User: The target is a DUF4254 domain-containing protein from Nocardia, and the binder is a nanobody.

Target: MRTSTRTLRPARLTDPSESLFPTGEALLSAIRGHHVGPHPLTSIAYQFGQLHQQQHLHGPARPVCPCRAELSRQTDLWVVDHVPPPHPEATLHSETLATVIDRLAVQQVQAFHLLMNAEPSDPIVHAAWYRLAELVDDYTDLTAAVAHRSRRLPCTARP

Starting design: EVQLVESGGGLVQPGGSLRLSCAASGFTFSDYYMSWVRQAPGKGLEWIGRISDDGNTKYNPSLESLVTISRDNSKNTLYLQMNSLRAEDTATYYCARIGLRISRGLLGFFDYWGQGTTVTVSS

Backbone model:
């Protein structure tokens, strides 16, 4: 820790402009179409949210469109271009970042739908919310570890 | 800083009506789902209902005929209209924001709460 003589400037301790990844809160807000920030991953999260909202409204009869694959490809390309090389001893995470964000979007759409349509005391609502909270915690832990180069993401490098 | 401030509580006679307000500040109110919750003395929290960002409502079935939740996004204010009040409706009434930050526990989806306003229904 540097000495406090360089002045207590709170911004340098938690300055969001230095974050490689958006926070889980920023992603969830973007997925709902609220507060879509300038980070490319929030734009991708917004689009995953729109995709899954449409599928939820139309039910299982609507086929999954190819744009899900395109969003995953865009996410993978961003990772290749921006995430620093991991340390040699970094552990491999089992899923791509695209898969993580996609799962967050699916769960958020479901959780918010249940909140407005299920009985207020129905345990399925709380279960959906707990699953969403777990996914947000997992994303937060994963991205912190990747930013510190102690984890590596499995992503498609250029073929 | 997110703040939720309830008002409009007080003493009301049985059969009366009361309108509670919740003034919101420190966030974009129109982007958030909101809820009313109450706690009678010595009892646990009871959900009254919730309202979506565009005004759709879902109520506790046992209270549905007695309450109406509304919002005015231009005034950053959430409302609870209560009618035909009885002594059992004596409680502290809370405004709560349904948030994106999740913690463990049954209250995890309410990320900010007001301090509450007390309603006493008594002759």
């Amino acid at each position: 820790m540097r000495t406090s003589t360089r002045t207590l400037r709170p911004a340098r301790l938690t300055d969001p402009s230095e974050s490689l990844f958006p926070t889980g809160e920023a992603l969830l807000s973007a997925i709902r179409g609220h507060h879509v920030g300038p980070h490319p991953l929030t734009s991708i999260a917004y689009q995953f949210g729109q995709l899954h909202q449409q599928q939820h409204l139309h039910g299982p009869a609507r086929p999954v469109c190819p744009c899900r694959a395109e969003l995953s490809r865009q996410t993978d390309l961003w990772v290749v271009d921006h995430v620093p090389p991991p340390h040699p001893e970094a552990t491999l995470h089992s899923e791509t970042l695209a898969t993580v964000i996609d799962r967050l979007a699916v769960q958020q759409v479901q959780a918010f739908h249940l909140l407005m349509n299920a009985e207020p005391s129905d345990p399925i609502v709380h279960a959906a919310w707990y699953r969403l909270a777990e996914l947000v915690d997992d994303y937060t832990d994963l991205t912190a570890a990747v930013a510190h180069r102690s984890r590596r993401l499995p992503c498609t490098a250029r073929p | 800083e997110v703040q939720l401030v309830e008002s409009g509580g007080g003493l009301v006679q049985p059969g009366g009506s009361l309108r509670l307000s919740c003034a919101a500040s420190g966030f974009t109110f129109s982007d958030y789902y909101m809820s009313w919750v109450r706690q009678a003395p010595g009892k646990g929290l009871e959900w009254i209902g919730r309202i979506s960002d565009d005004g759709n409502t879902k109520y506790n079935p046992s209270l549905e005929s007695l309450v109406t939740i509304s919002r005015d996004n231009s005034k950053n204010t959430l409302y609870l209209q209560m009618n035909s009040l009885r002594a059992e409706d004596t409680a502290t009434y809370y405004c709560a924001r349904i948030g994106l930050r999740i913690s463990r526990g049954l209250l995890g989806f309410f990320d900010y709460w007001g301090q509450g306003t007390t309603v006493t229904v008594s002759s």

How does this design sit on the target?

Advisor: All structures and outcomes here are computed, and none is confirmed by experiment. Numbering is sequential along each chain, with no antibody scheme.

In CDR1, D31 hydrogen-bonds to target H34 and H35, while Y33 rests against target F112 and M116. In CDR2, R50 hydrogen-bonds to the backbone of target L115, D53 to target H34, and K58 touches target M116. CDR3 places I98, I102 and F109 around target W129, and L100 against target L28. Framework W47 meets target P120.

User: In the first trial, does S52N+D53T compromise recognition of the target?

Advisor: Yes, predicted recognition is compromised. Binder S52 grazed target M116 and binder D53 bonded to target H34, but the variant has no reliable pose. Crowding or a lost hydrogen bond could be responsible.

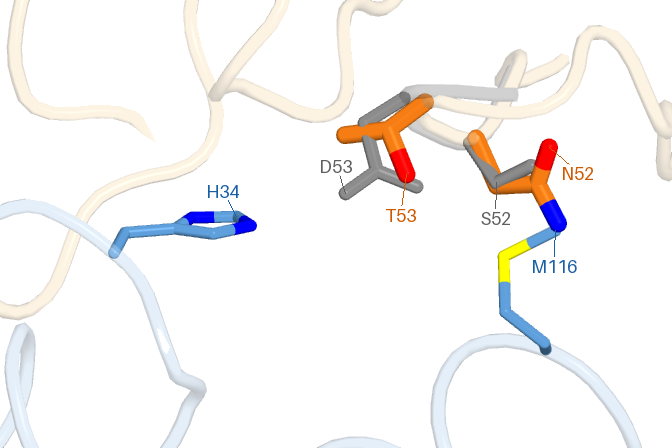
S52N+D53T overlaid on the earlier pose, with old side chains gray, new ones orange, and target H34 and M116 blue. Dashes in these pictures mark polar contacts in a single prediction; a bond that most other predictions lack is treated as absent in the text.

User: Does G105S+L106F make a better or a worse binder?

Advisor: A worse one, as predicted. Neither CDR3 residue had steady target contact, so contacts do not explain why the variant cannot be placed confidently.

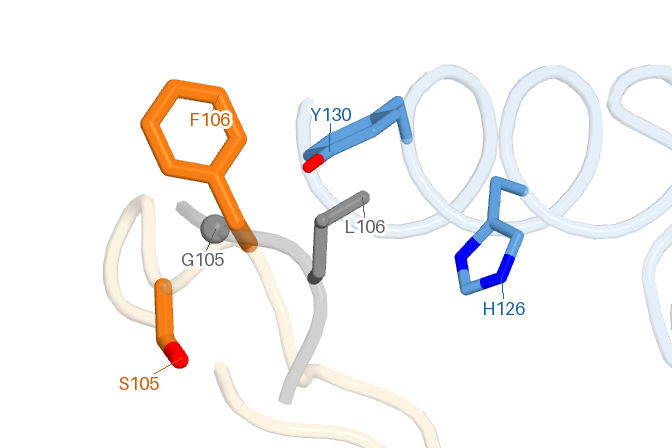
G105S+L106F overlaid on the earlier pose, near target H126 and Y130.

User: Comment on whether S52T+Y59F favours or disfavours binding.

Advisor: It disfavours predicted binding, and the pose becomes uncertain. Binder Y59 had no steady contact, while threonine adds a branch where S52 skimmed target M116. That spot may be tight, though the two mutations cannot be separated here.

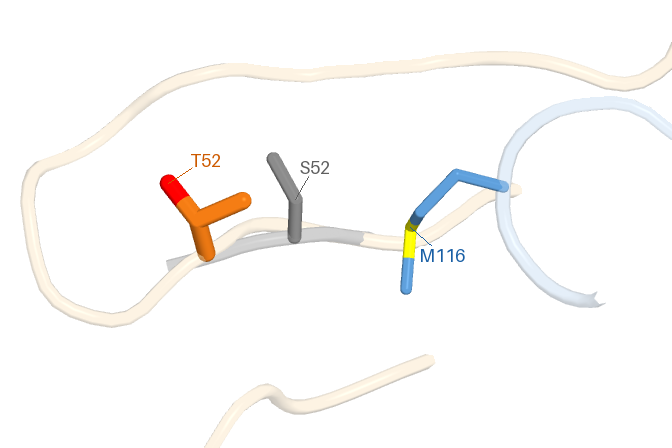
S52T beside target M116.

User: Does S52V+K58Y compromise recognition?

Advisor: Yes, modelled recognition suffers. Both original residues lay against target M116, the serine only lightly, and no dependable pose remains. Two bulkier groups may crowd that methionine.

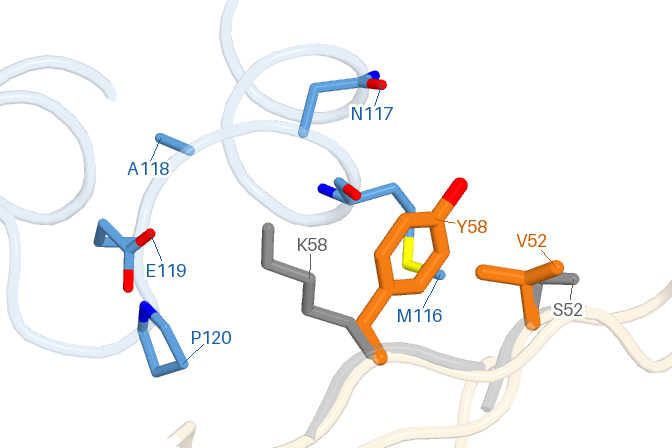
S52V+K58Y overlaid on the earlier pose, beside target M116 through P120.

User: Is the binder better or worse with Y59F+L106S?

Advisor: Neither; it is predicted to stay comparable. These positions have no steady target contact before or after, and the starting sequence remains the working design. Tolerance of Y59F here suggests that S52T caused the earlier loss.

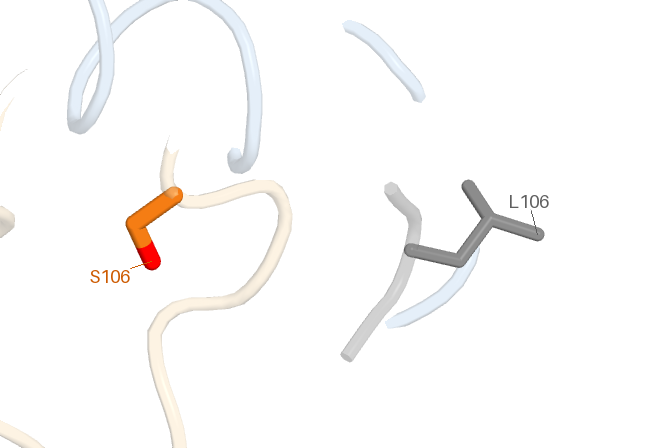
L106S, with the old binder overlaid on the new pose.

User: Does S52I alone favour or disfavour binding?

Advisor: It disfavours computed binding. The light touch on target M116 gives way to an uncertain pose. This trial isolates binder position 52 and suggests that a large, branched side chain fits poorly there, even though methionine is a plausible hydrophobic partner.

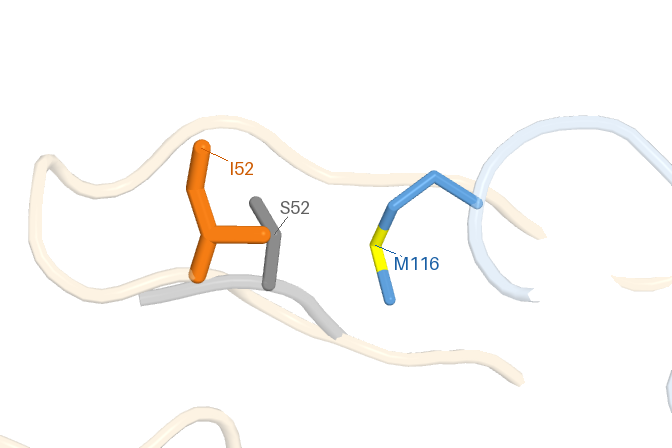
S52I beside target M116.

User: Does N56S compromise recognition?

Advisor: No, predicted recognition is essentially unaffected. Either side chain only brushes target M116. A backbone hydrogen bond appears from binder G99 to target W129 without evident benefit, and the mutation is not kept.

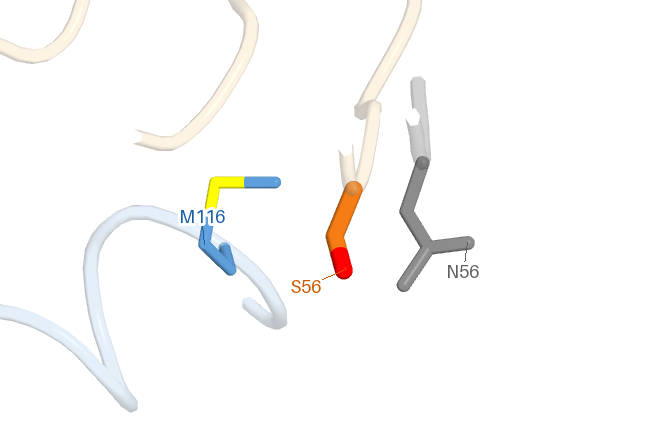
N56S beside target M116.

User: Assess whether Y32R+Y33E+F109S makes a better or a worse binder.

Advisor: A far worse binder by prediction, with no reliable pose. Binder Y32 had no steady contact, but Y33 covered target F112 and M116, and binder F109 lay against target H126 and W129. Charged glutamate and small serine probably cover these largely nonpolar surfaces poorly.

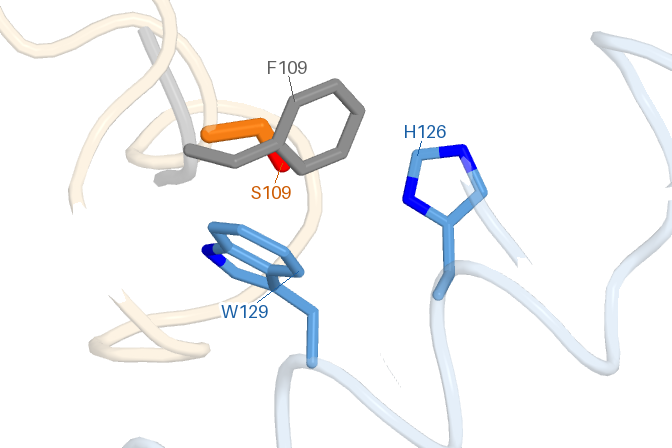
F109S overlaid on the earlier pose, near target H126 and W129.

User: Comment on whether I102P favours or disfavours binding.

Advisor: It favours predicted binding and enters the working design. Proline keeps the contact isoleucine made with target W129 and adds target A133. Its compact ring may sit well against this helix or steady CDR3.

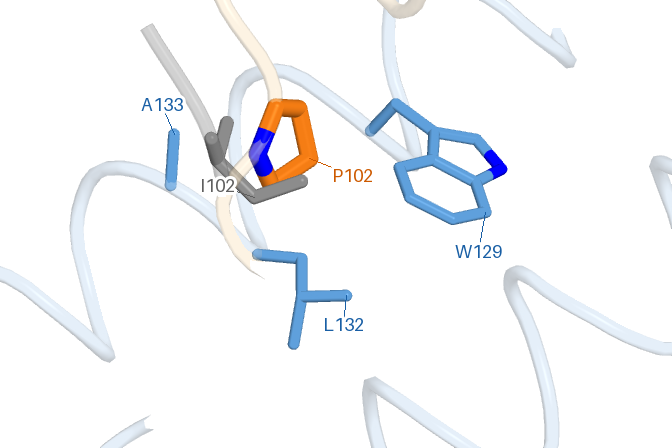
I102P beside target W129, L132 and A133.

User: Does D53H+K58Y compromise recognition?

Advisor: Yes, computed recognition is compromised. Binder H53 still bonds to target H34 but loses the salt bridge that D53 makes with target R32 in the working design. Binder Y58 extends from target M116 to N117 and A118, while binder Y33 loses target L115. The added contacts apparently do not offset the losses.

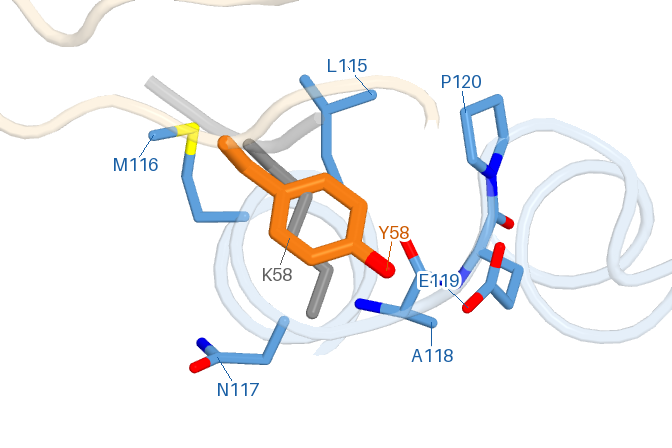
K58Y beside target L115 through P120.

User: Does S30K+D31K+P102M give a better or a worse binder?

Advisor: A better binder in the prediction, and all three join the working design. Binder K30 loses serine's faint contact with target H34. Binder position 31 trades hydrogen bonds with target R32 and H35 for ones with G33 and H34. Binder M102 keeps target W129 and exchanges A133 for H126 and Y130, plausibly because a longer nonpolar chain reaches those rings.

Binder Y32 and L100 also gain contacts, although the salt bridge from binder D53 disappears. No single mutation can take the credit.

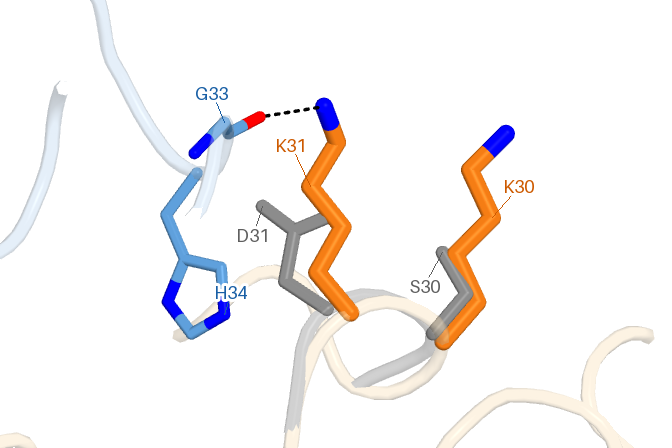
S30K+D31K near target G33 and H34, with the old binder overlaid on the new pose.

User: Does S52V+T57I+D111N favour or disfavour binding?

Advisor: It strongly disfavours modelled binding, leaving no trustworthy pose. Binder S52 and T57 only grazed target M116, and binder D111 had no steady contact. Crowding at position 52 would fit again, but the other mutations may contribute.

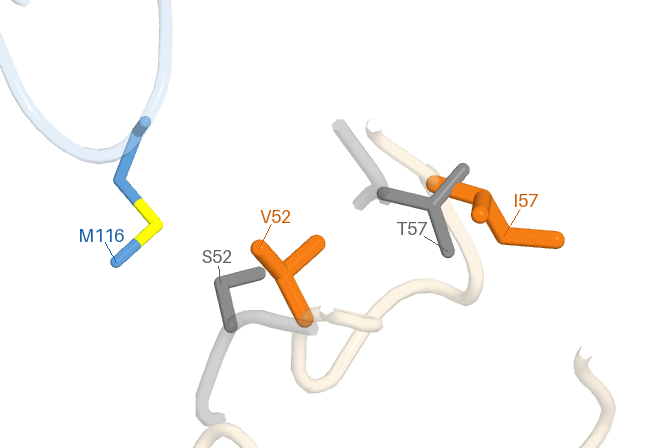
S52V+T57I beside target M116.

User: Does N56D+M102P compromise recognition?

Advisor: Yes, predicted recognition weakens. Binder position 56 still just skims target M116. Proline keeps target W129 but trades H126 and Y130 for L132 and A133. Reaching the aromatic rings from this position may matter more, although the new negative charge at 56 could also hurt.

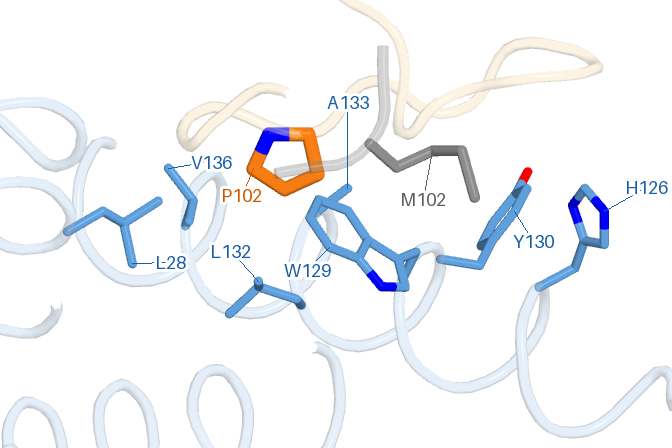
M102P among target residues including H126, W129, Y130, L132 and A133.

User: Is the binder better or worse with R101K+G108S?

Advisor: It is predicted to be far worse. Binder R101 formed salt bridges with target E25 and D137 and lay against L28, L132 and V136. Lysine holds none of these, and the pose shifts. Binder position 108 has no steady contact either way. Arginine's broad, forked tip probably links the two acids as lysine cannot, though replacing glycine may also distort the loop.

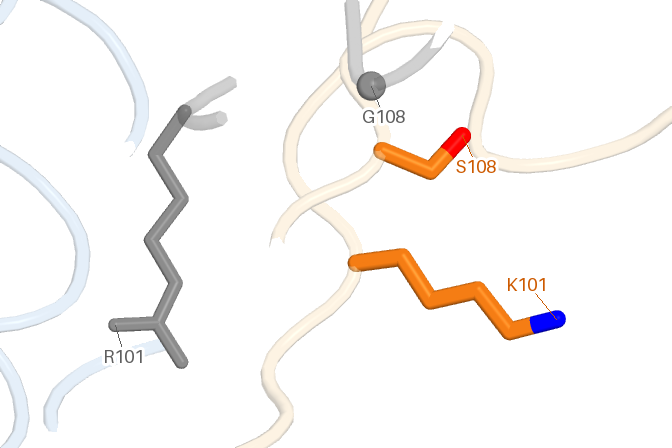
R101K+G108S, with the old binder overlaid on the new pose.

User: Comment on whether R50M+S52F+D111E favours or disfavours binding.

Advisor: It heavily disfavours predicted binding, and the variant cannot be placed reliably. Methionine cannot reproduce the hydrogen bond from binder R50 to the backbone of target L115, and phenylalanine probably crowds target M116. Binder D111 had no steady contact to lose.

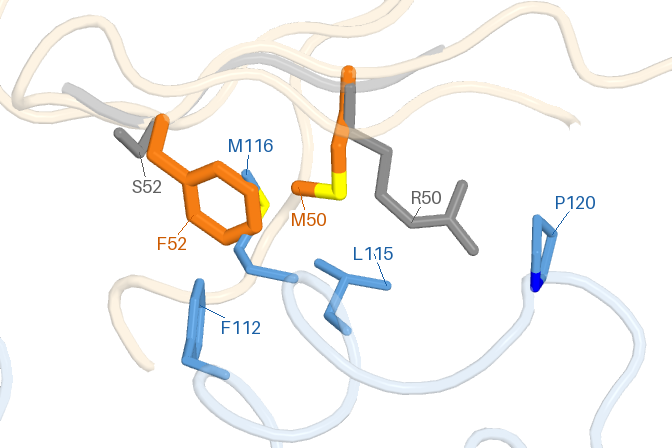
R50M+S52F overlaid on the earlier pose, near target F112, L115, M116 and P120.

User: Does N56K+M102L compromise recognition?

Advisor: No, predicted recognition improves, and both mutations enter the working design. Binder K56 rests against target M116, which asparagine only brushed, perhaps using its long hydrocarbon stem. Binder L102 gives up target H126 but keeps W129 and Y130, suitable partners for a nonpolar side chain. Either mutation, or both, could supply the gain.

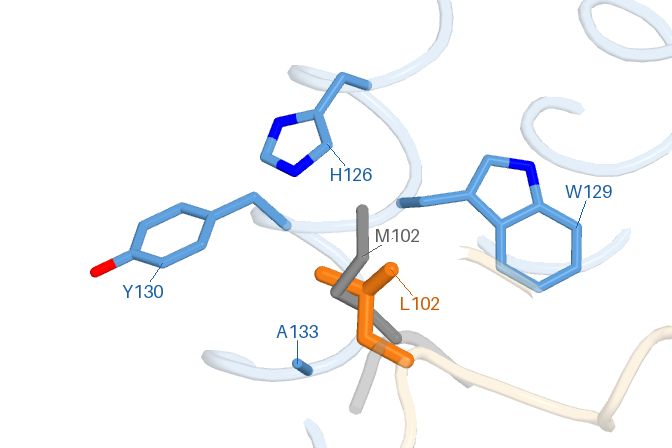
M102L beside target H126, W129, Y130 and A133.

User: Does Y32R+Y33T make a better or a worse binder?

Advisor: A far worse one, as modelled. Binder R32 keeps tyrosine's contact with target H34 and adds a hydrogen bond, but binder T33 loses target F112 and retains only M116. The pose shifts, and binder R50 lets go of target L115. Loss of the ring at position 33 is a likely cause, though it is not isolated.

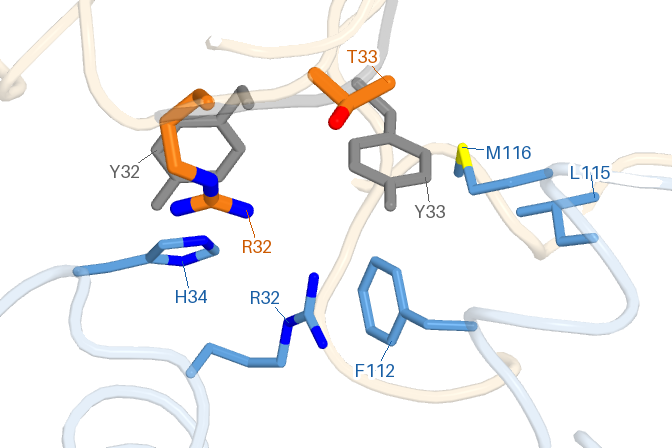
Y32R+Y33T near target R32, H34, F112, L115 and M116.

User: Does L100E+R104W+F109Y favour or disfavour binding?

Advisor: It disfavours computed binding. Binder E100 gains a hydrogen bond to target H34 but loses leucine's contact with target R32. Binder position 104 still lacks steady contact, and Y109 keeps phenylalanine's partners. Meanwhile, binder R101 loses target V136 and its salt bridge to D137, so the neighbouring negative charge may be disturbing it.

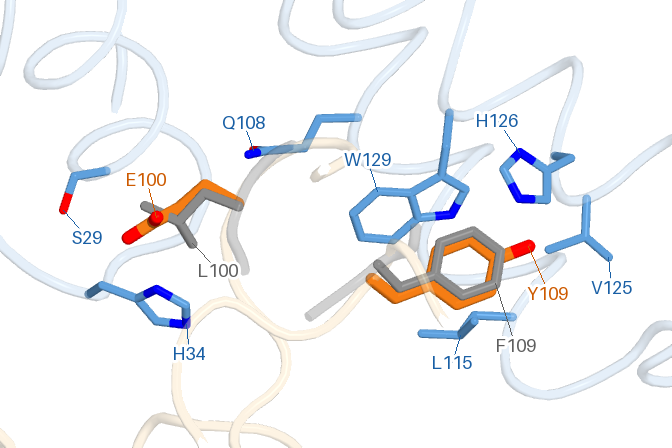
L100E+F109Y among target residues including S29, H34, Q108, L115, V125 and W129.

User: Which design is best overall?

Advisor: The one carrying S30K+D31K+N56K+I102L, which is predicted to bind far better than the start and has a confidently modelled interface.

Final design: EVQLVESGGGLVQPGGSLRLSCAASGFTFKKYYMSWVRQAPGKGLEWIGRISDDGKTKYNPSLESLVTISRDNSKNTLYLQMNSLRAEDTATYYCARIGLRLSRGLLGFFDYWGQGTTVTVSS

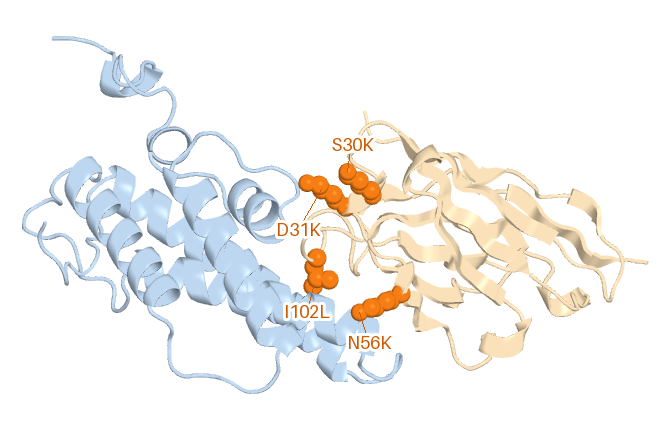
The final complex, with the target pale blue, the binder pale orange and side chains that differ from the start as orange spheres.

User: What does this target want from a binder?

Advisor: The predictions favour nonpolar cover for its helices. Binder Y33 supplies a ring against target F112 and M116, binder F109 another against target L115, V125 and W129, and binder L100 lies along target L28, S29 and R32. At binder position 102, the best designs use leucine or methionine to reach target W129 and Y130.

The favoured polar anchors are binder R101, bridging target E25 and D137, and binder R50, bonding to the backbone of target L115. The best design also sets K31 by target G33 and H34, and the long chains of K56 and K58 against target M116.

The predictions argue for keeping binder S52 small, since every variant that enlarges it fares worse. They also discourage removing the rings at binder 33 and 109, replacing either anchoring arginine, or putting an acid at binder 100, though those lessons rest on combined mutations.